Student: Which surface of the target, a CHAD domain-containing protein, does this 87-residue minibinder cover?

The target sequence is MDGLRTATRGIAQLKDGVNRVTRAQSGRDAAAARRAGRFLAGLCGSSRAFLKRGRPQMNPTVYDDTVRVKARRLVTQIDSLISYTPNCESSGAAAPSSTAVEVTKRMKTYDSALRDFRLAIGLPVKDDTSRTAKRQ

The starting binder is DELTPEQKERQRRIAEEILDELIRRRPENEAFAREVLRKLEAARTLEEALDVLYDALATHENGTEEDYRGLVELTDRLEAADAADAA

Folding the sequences together gives this model.
């Protein structure tokens, strides 16, 4: 689905921003940390734009009841992220570490919903055991 | 620390390369890209220039994945150029 693909690209931007904050925090350069936080704030805005474009293309009612429940959970997480991204836009520069933590927590909830949905429709999912198991 | 005229010229060249490509790929980007270029010309420090780009990322509502990648590349190249001057 183009909508899910577009939303996934928005989530990848948030993950990139969190990773940059984490790397800057492990250094000893406060200016780099603030800069990474401002970058994450910018990515929150960019991600919101991608999520808003993808969301209308995702319609849970096209699925049967079992898949529809998972699809509804997924779009609920997309809607939740759209509502949250103004907060990370405003807090990223002033509080990089706490912003990265909040973004990470919300991305984990999204990833769980995405995994459940992909399993329900028979698509591959990423997990921590992927290098020890191969599926045909 | 204020950017020297030489550093400003380098930043302008890098920014024009990337933002002109955004316009070439999607003419709809012209107003957005020209505004970013205008703001970059007014920036007196690296931090001000990066703030222009972070705001551009946050406010480019119709941006494509390629627009996103271009803006990120621009931030990285400005940082790299500045780091090279400090070496």
């Amino acid at each position: 689905m183009d909508g899910l693909r577009t939303a996934t690209r928005g989530i990848a931007q948030l993950k990139d921003g969190v990773n940059r904050v984490t790397r800057a925090q492990s250094g000893r350069d406060a200016a780099a940390a603030r800069r990474a936080g401002r970058f994450l704030a910018g990515l929150c805005g960019s991600s919101r734009a991608f999520l808003k474009r993808g969301r209308p293309q995702m319609n849970p009612t096209v699925y049967d009841d079992t898949v529809r429940v998972k699809a509804r959970r997924l779009v609920t997480q997309i809607d939740s992220l759209i509502s949250y991204t103004p907060n990370c836009e405003s807090s990223g520069a002033a509080a990089p570490s706490s912003t990265a933590v909040e973004v990470t927590k919300r991305m984990k909830t999204y990833d769980s919903a995405l995994r459940d949905f992909r399993l329900a429709i028979g698509l591959p999912v990423k997990d921590d055991t992927s290098r020890t198991a191969k599926r045909q | 620390d204020e950017l020297t005229p030489e550093q400003k010229e380098r930043q302008r060249r890098i920014a024009e390369e990337i933002l002109d490509e955004l316009i070439r790929r999607r003419p709809e980007n012209e107003a957005f890209a020209r505004e970013v270029l205008r703001k970059l010309e007014a920036a007196r420090t690296l931090e001000e220039a990066l703030d222009v780009l972070y705001d551009a990322l946050a406010t480019h509502e119709n941006g494509t994945e390629e627009d996103y990648r271009g803006l990120v590349e621009l931030t990285d190249r400005l940082e790299a150029a500045d780091a090279a001057d400090a070496a």

Tutor: It covers a helical patch where target Phe39, Gly42 and Leu43 are bordered by arginines, including Arg20, Arg35, Arg38 and Arg53. The binder uses its third and fourth helices and the loop between them. Every structure and binding outcome here comes from computation rather than measurement. Each mutant is compared with the best design so far, the template.

Student: Binder Thr64, in the loop, grazes target Phe50. True or false: threonine 64 to aspartate would outperform the template.

Tutor: True, it is predicted to bind better, and it becomes the template. Asp64 still only grazes Phe50, so contacts don't explain the gain, though negative charge may suit this arginine-rich surface.

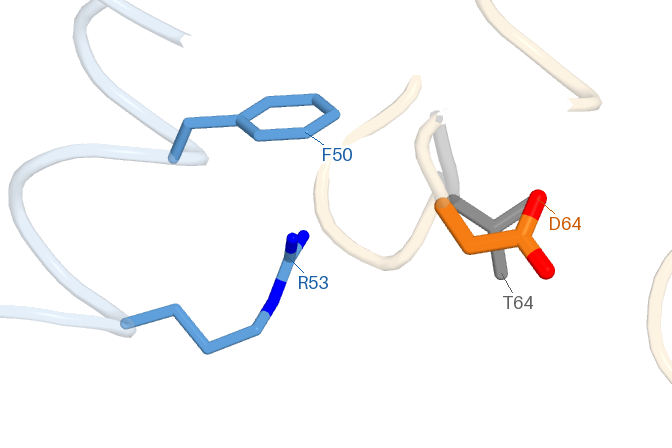
Threonine 64 to aspartate near target Phe50 and Arg53, with the old side chain gray, the new one orange and target residues blue. Dashes in these pictures mark polar contacts in a single prediction; the text follows the consensus of the predictions, so the two can differ.

Student: Loop residue Asn62 brushes target Arg53. Would one anticipate weaker binding from asparagine 62 to aspartate?

Tutor: Yes, much weaker binding is predicted. Asp62 keeps that faint contact, which leaves the loss unexplained. A nearby arginine doesn't guarantee that an acid helps.

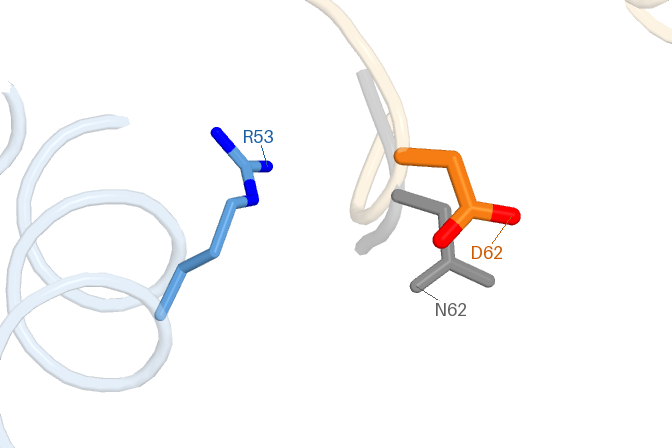
Asparagine 62 to aspartate beside target Arg53.

Student: Asp76, in binder helix 4, forms a salt bridge with target Arg20. How does aspartate 76 to tyrosine affect recognition?

Tutor: Predicted recognition suffers greatly. Tyr76 hydrogen-bonds to target Asp16 and lies against Arg20 and Phe39, while binder Glu79 pairs with Arg20. But the binder shifts, losing contacts with target Leu43, Gly42 and Gln13. Losing the aspartate's charge probably matters.

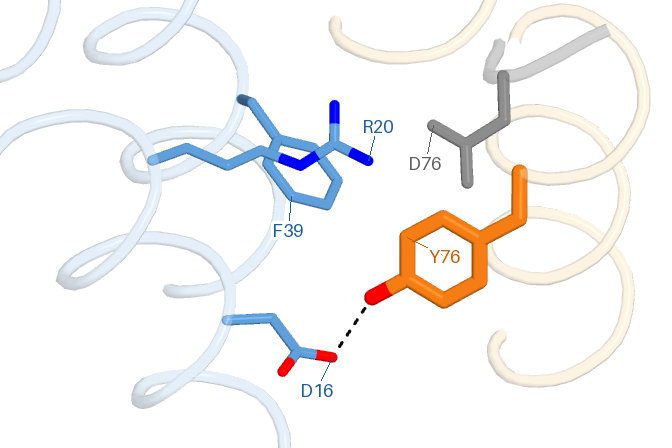
Aspartate 76 to tyrosine with target Asp16, Arg20 and Phe39.

Student: Val72, in helix 4, rests against target Phe39. Evaluate the effect of valine 72 to leucine on affinity.

Tutor: Predicted affinity drops sharply, and no reliable bound arrangement emerges. The space may be too tight for a longer side chain.

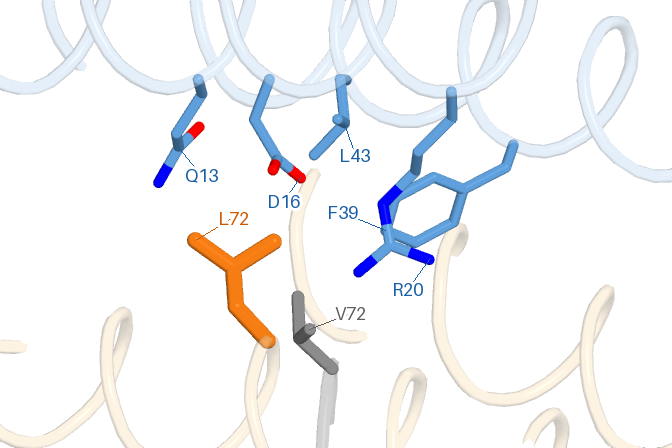
Valine 72 to leucine near target Arg20, Phe39 and Leu43.

Student: Tyr54, in binder helix 3, lies against target Arg35, Arg38 and Phe39. What's the verdict on tyrosine 54 to methionine?

Tutor: Unfavorable, with far weaker predicted binding. The mutant can't be placed with confidence. A flexible chain probably can't replace the ring's broad, flat surface.

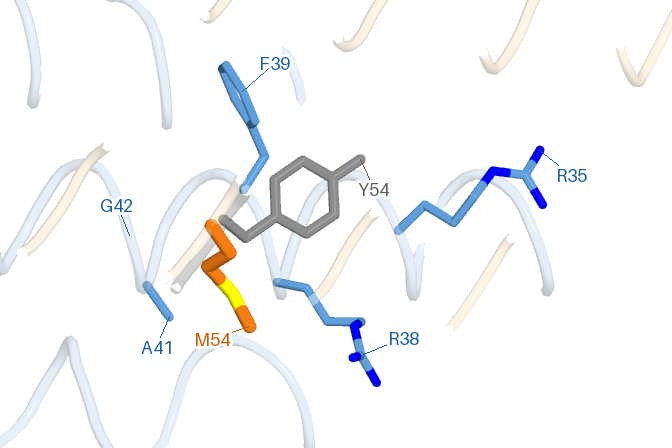
Tyrosine 54 to methionine near target Arg35, Arg38 and Phe39.

Student: Tyr68, in helix 4, contacts target Gln13 and Leu43. True or false: tyrosine 68 to serine would beat the template.

Tutor: False, it is predicted to underperform badly, with no dependable placement. Serine keeps a hydroxyl but likely leaves a gap where the ring sits.

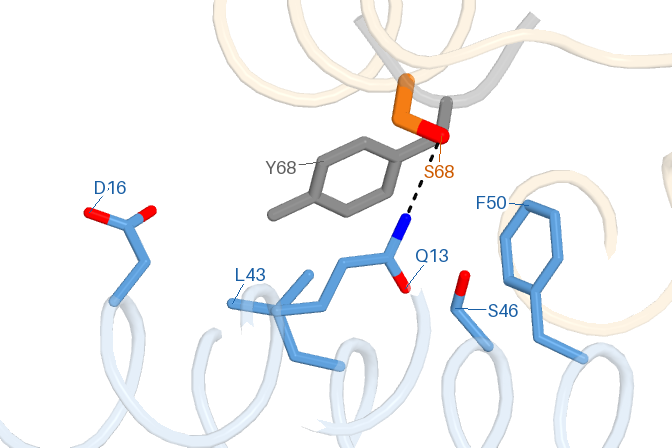
Tyrosine 68 to serine near target Gln13, Asp16, Leu43 and Phe50.

Student: Back at binder Asp76, paired with target Arg20, would one anticipate weaker binding from aspartate 76 to serine?

Tutor: Yes, far weaker binding is expected. Ser76 hydrogen-bonds to Arg20, and binder Glu79 gains a salt bridge to it, yet these don't compensate. Both replacements suggest that position 76 needs its charge.

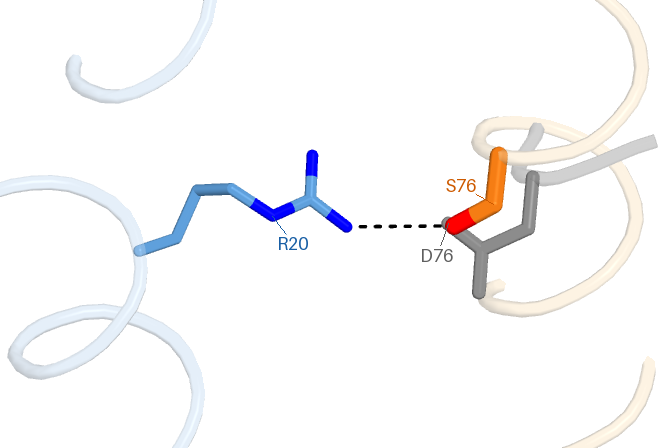
Aspartate 76 to serine beside target Arg20.

Student: Ala58, in helix 3, sits against target Gly42. I wonder what alanine 58 to phenylalanine does to recognition.

Tutor: Modelled recognition suffers severely, and the complex is uncertain. Alanine facing glycine lets helices approach closely, probably leaving no room for a ring.

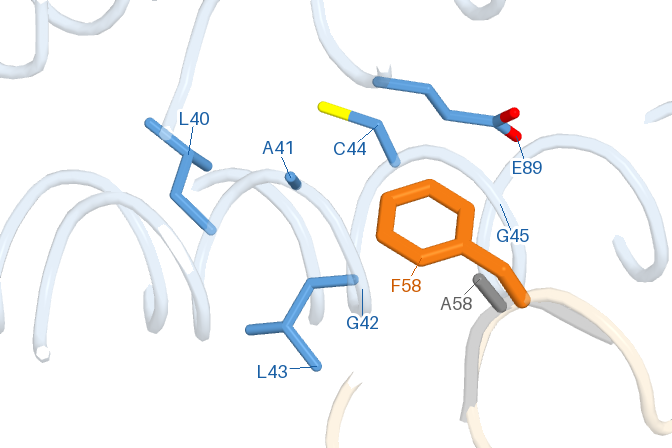
Alanine 58 to phenylalanine, laid onto the template's pose, near target Gly42, Gly45 and Glu89.

Student: Binder Asn62 only skims target Arg53. Evaluate asparagine 62 to phenylalanine.

Tutor: Computed affinity decreases steeply, with no trustworthy structure to inspect. Since aspartate also loses, asparagine may support the loop's shape, though its contacts don't establish that.

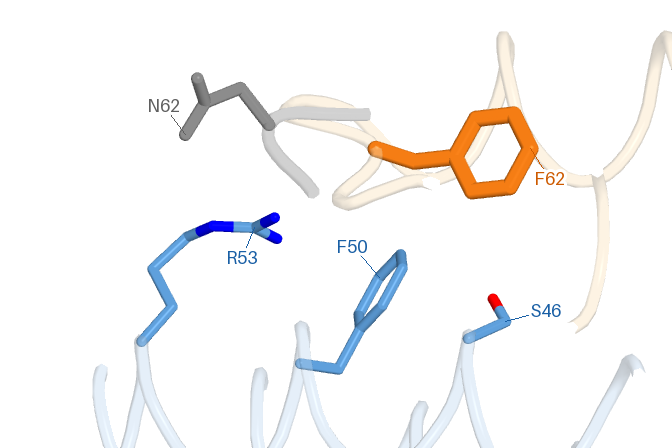
Asparagine 62 to phenylalanine, laid onto the template's pose, near target Ser46, Phe50 and Arg53.

Student: Leu50, in helix 3, leans on target Arg35. What's the verdict on leucine 50 to alanine?

Tutor: Strongly unfavorable for predicted binding, and the binder finds no convincing position. Alanine is probably too short to cover the arginine's hydrocarbon stem.

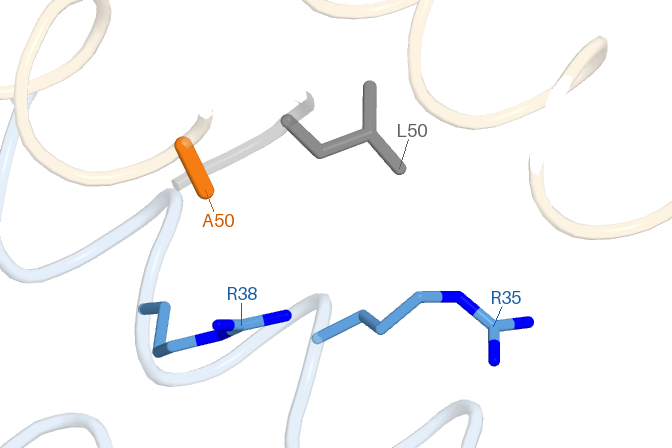
Leucine 50 to alanine near target Arg35 and Arg38.

Student: In the template, Glu47 of helix 3 forms salt bridges with target Arg35 and Arg38. True or false: glutamate 47 to glutamine would bind better.

Tutor: False, it is predicted to bind far worse, without a reliable docking. Glutamine is similar in size but neutral, which points to charge as the missing ingredient.

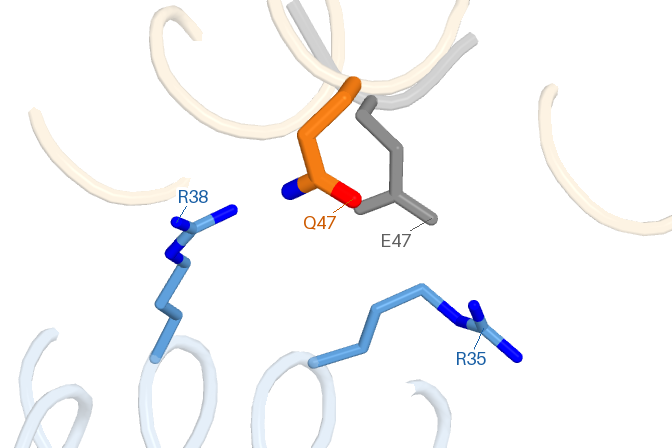
Glutamate 47 to glutamine near target Arg35 and Arg38.

Student: Glu65, in helix 4, lies against target Arg9. Would one anticipate weaker binding from glutamate 65 to valine?

Tutor: Yes, much weaker binding is predicted, and the placement is unresolved. Valine loses both reach and charge, and it may also suit the helix less well.

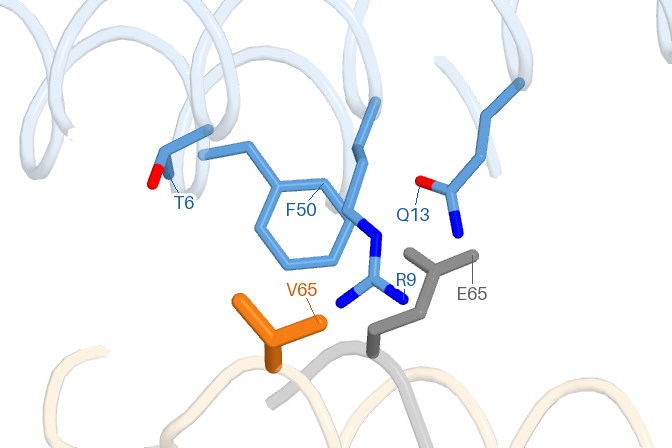
Glutamate 65 to valine near target Thr6, Arg9, Gln13 and Phe50.

Student: Returning to binder Leu50, against target Arg35, help me understand how leucine 50 to glutamine affects recognition.

Tutor: Predicted recognition suffers heavily, with no credible complex. Together with alanine, this suggests the position needs a side chain that is both sizeable and nonpolar.

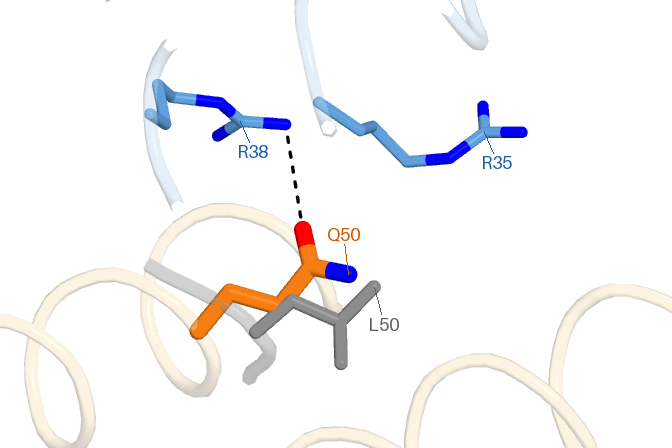
Leucine 50 to glutamine near target Arg35 and Arg38.

Student: Binder Tyr54 touches target Arg35, Arg38 and Phe39. Evaluate tyrosine 54 to leucine.

Tutor: Modelled affinity decreases greatly. The binder shifts, setting Leu54 against target Phe39, Gly42 and Leu43. Binder Leu50, Gly63 and Thr75 gain contacts with target Phe39, Arg9 and Arg20, respectively. However, binder Glu47 and Leu50 release target Arg35, and binder Ala58 leaves target Gly42. The ring may help hold the helices in register.

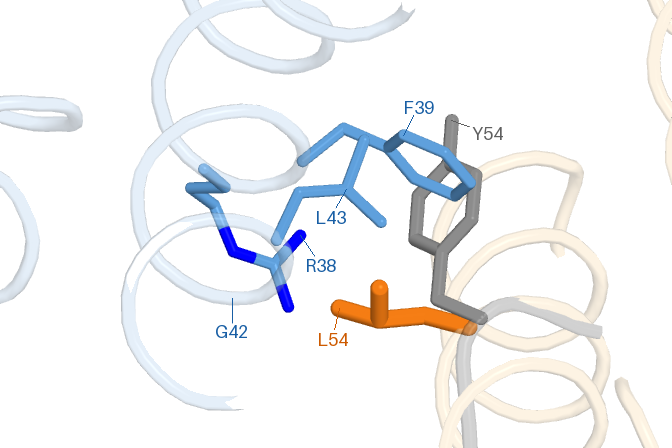
Tyrosine 54 to leucine, with the template laid onto the new pose, near target Arg38, Phe39, Gly42 and Leu43.

Student: Thr75, in helix 4, just reaches target Phe39. What's the verdict on threonine 75 to isoleucine?

Tutor: Favorable: predicted binding improves, and this mutant, which keeps Asp64, becomes the template. Ile75 settles against Phe39, although binder Tyr54 loses contact with target Arg35. Isoleucine is branched like threonine but larger and nonpolar, which likely suits the aromatic ring.

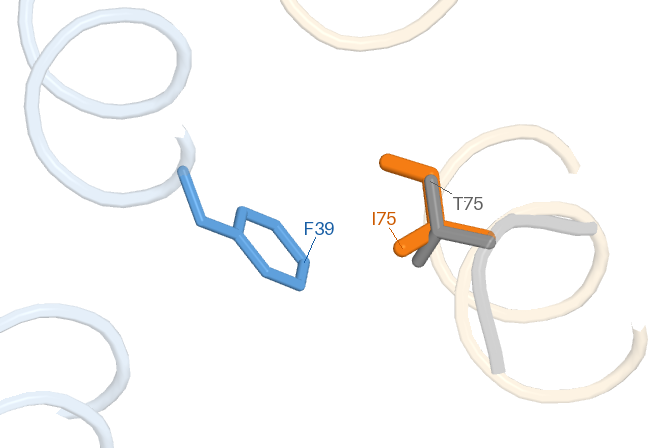
Threonine 75 to isoleucine beside target Phe39.

Student: Glu79, in helix 4, makes a salt bridge with target Arg35. True or false: glutamate 79 to leucine would outperform the template.

Tutor: False, predicted binding falls far short, and no clear arrangement emerges. Leucine can't form the salt bridge, which probably accounts for the loss.

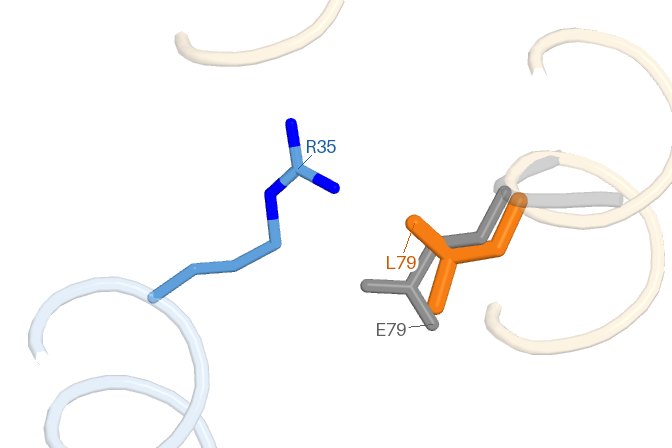
Glutamate 79 to leucine, laid onto the template's pose, beside target Arg35.

Student: Binder Ala58 still meets target Gly42. With Ile75 present, would one anticipate weaker binding from alanine 58 to phenylalanine?

Tutor: Yes, far weaker binding is again predicted, with no secure placement. The edit at position 75 apparently does nothing to relieve the likely crowding.

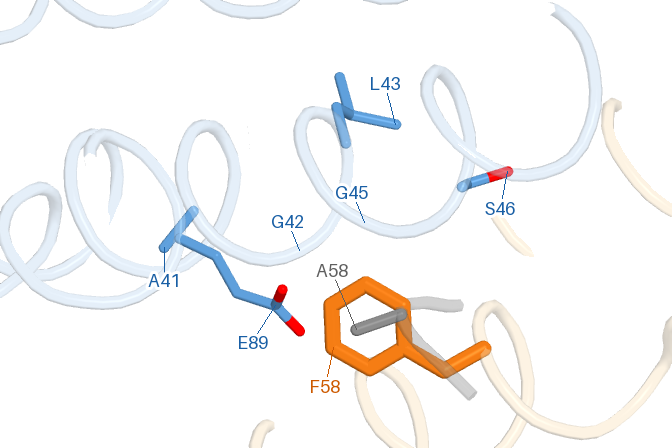
Alanine 58 to phenylalanine near target Gly42, Gly45, Ser46 and Glu89.

Student: Binder Tyr54 now rests on target Arg38 and Phe39. How does tyrosine 54 to aspartate affect recognition?

Tutor: Computed recognition suffers badly, and the bound structure is uncertain. Despite the nearby arginines, charge seems no substitute for the ring, which methionine and leucine also lack.

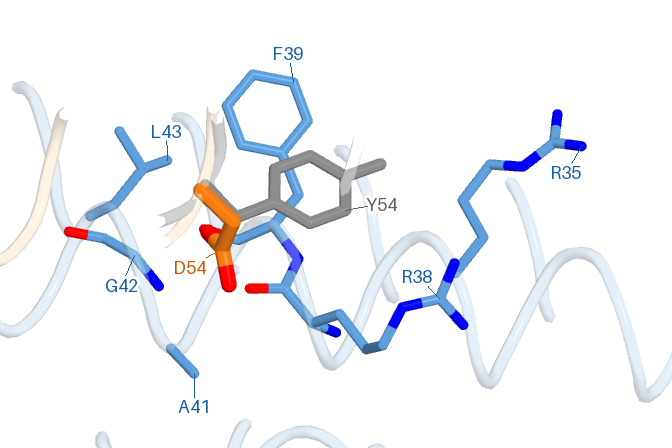
Tyrosine 54 to aspartate, laid onto the template's pose, near target Arg35, Arg38 and Phe39.

Student: Which design is best overall?

Tutor: The one combining threonine 64 to aspartate with threonine 75 to isoleucine. It is predicted to bind far better than the start, and its interface is modelled with confidence.

Its sequence is DELTPEQKERQRRIAEEILDELIRRRPENEAFAREVLRKLEAARTLEEALDVLYDALATHENGDEEDYRGLVELIDRLEAADAADAA

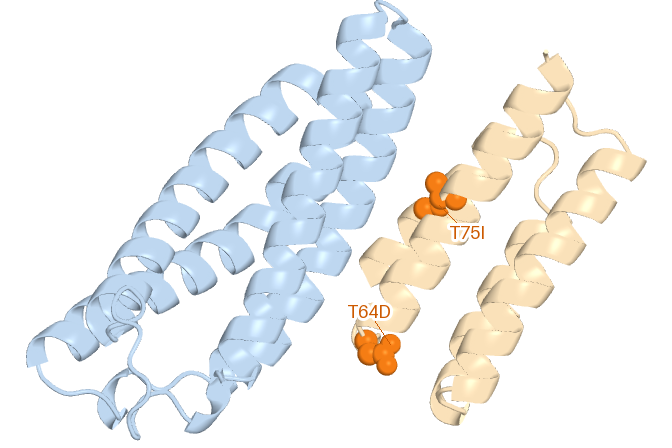
The final complex, with the target pale blue, the binder pale orange, and the edited Asp64 and Ile75 side chains as orange spheres.

Student: What does this target want from a binder?

Tutor: The predictions favor a snug, largely nonpolar center. Binder Tyr54, Val72 and Ile75 cover target Phe39, along with the untested Leu57. They favor aromatic rings at binder positions 54 and 68, leucine at 50 against target Arg35, and a small residue at 58 opposite target Gly42.

Around that center they favor acids facing arginines: binder Glu47 with target Arg35 and Arg38, Glu79 with Arg35, Asp76 with Arg20, and Glu65 beside Arg9. In the binder's loop they prefer Asp64 and Asn62, for reasons the contacts leave open. They argue against neutralizing those acids, giving up either tyrosine ring, or adding bulk at positions 58 and 72.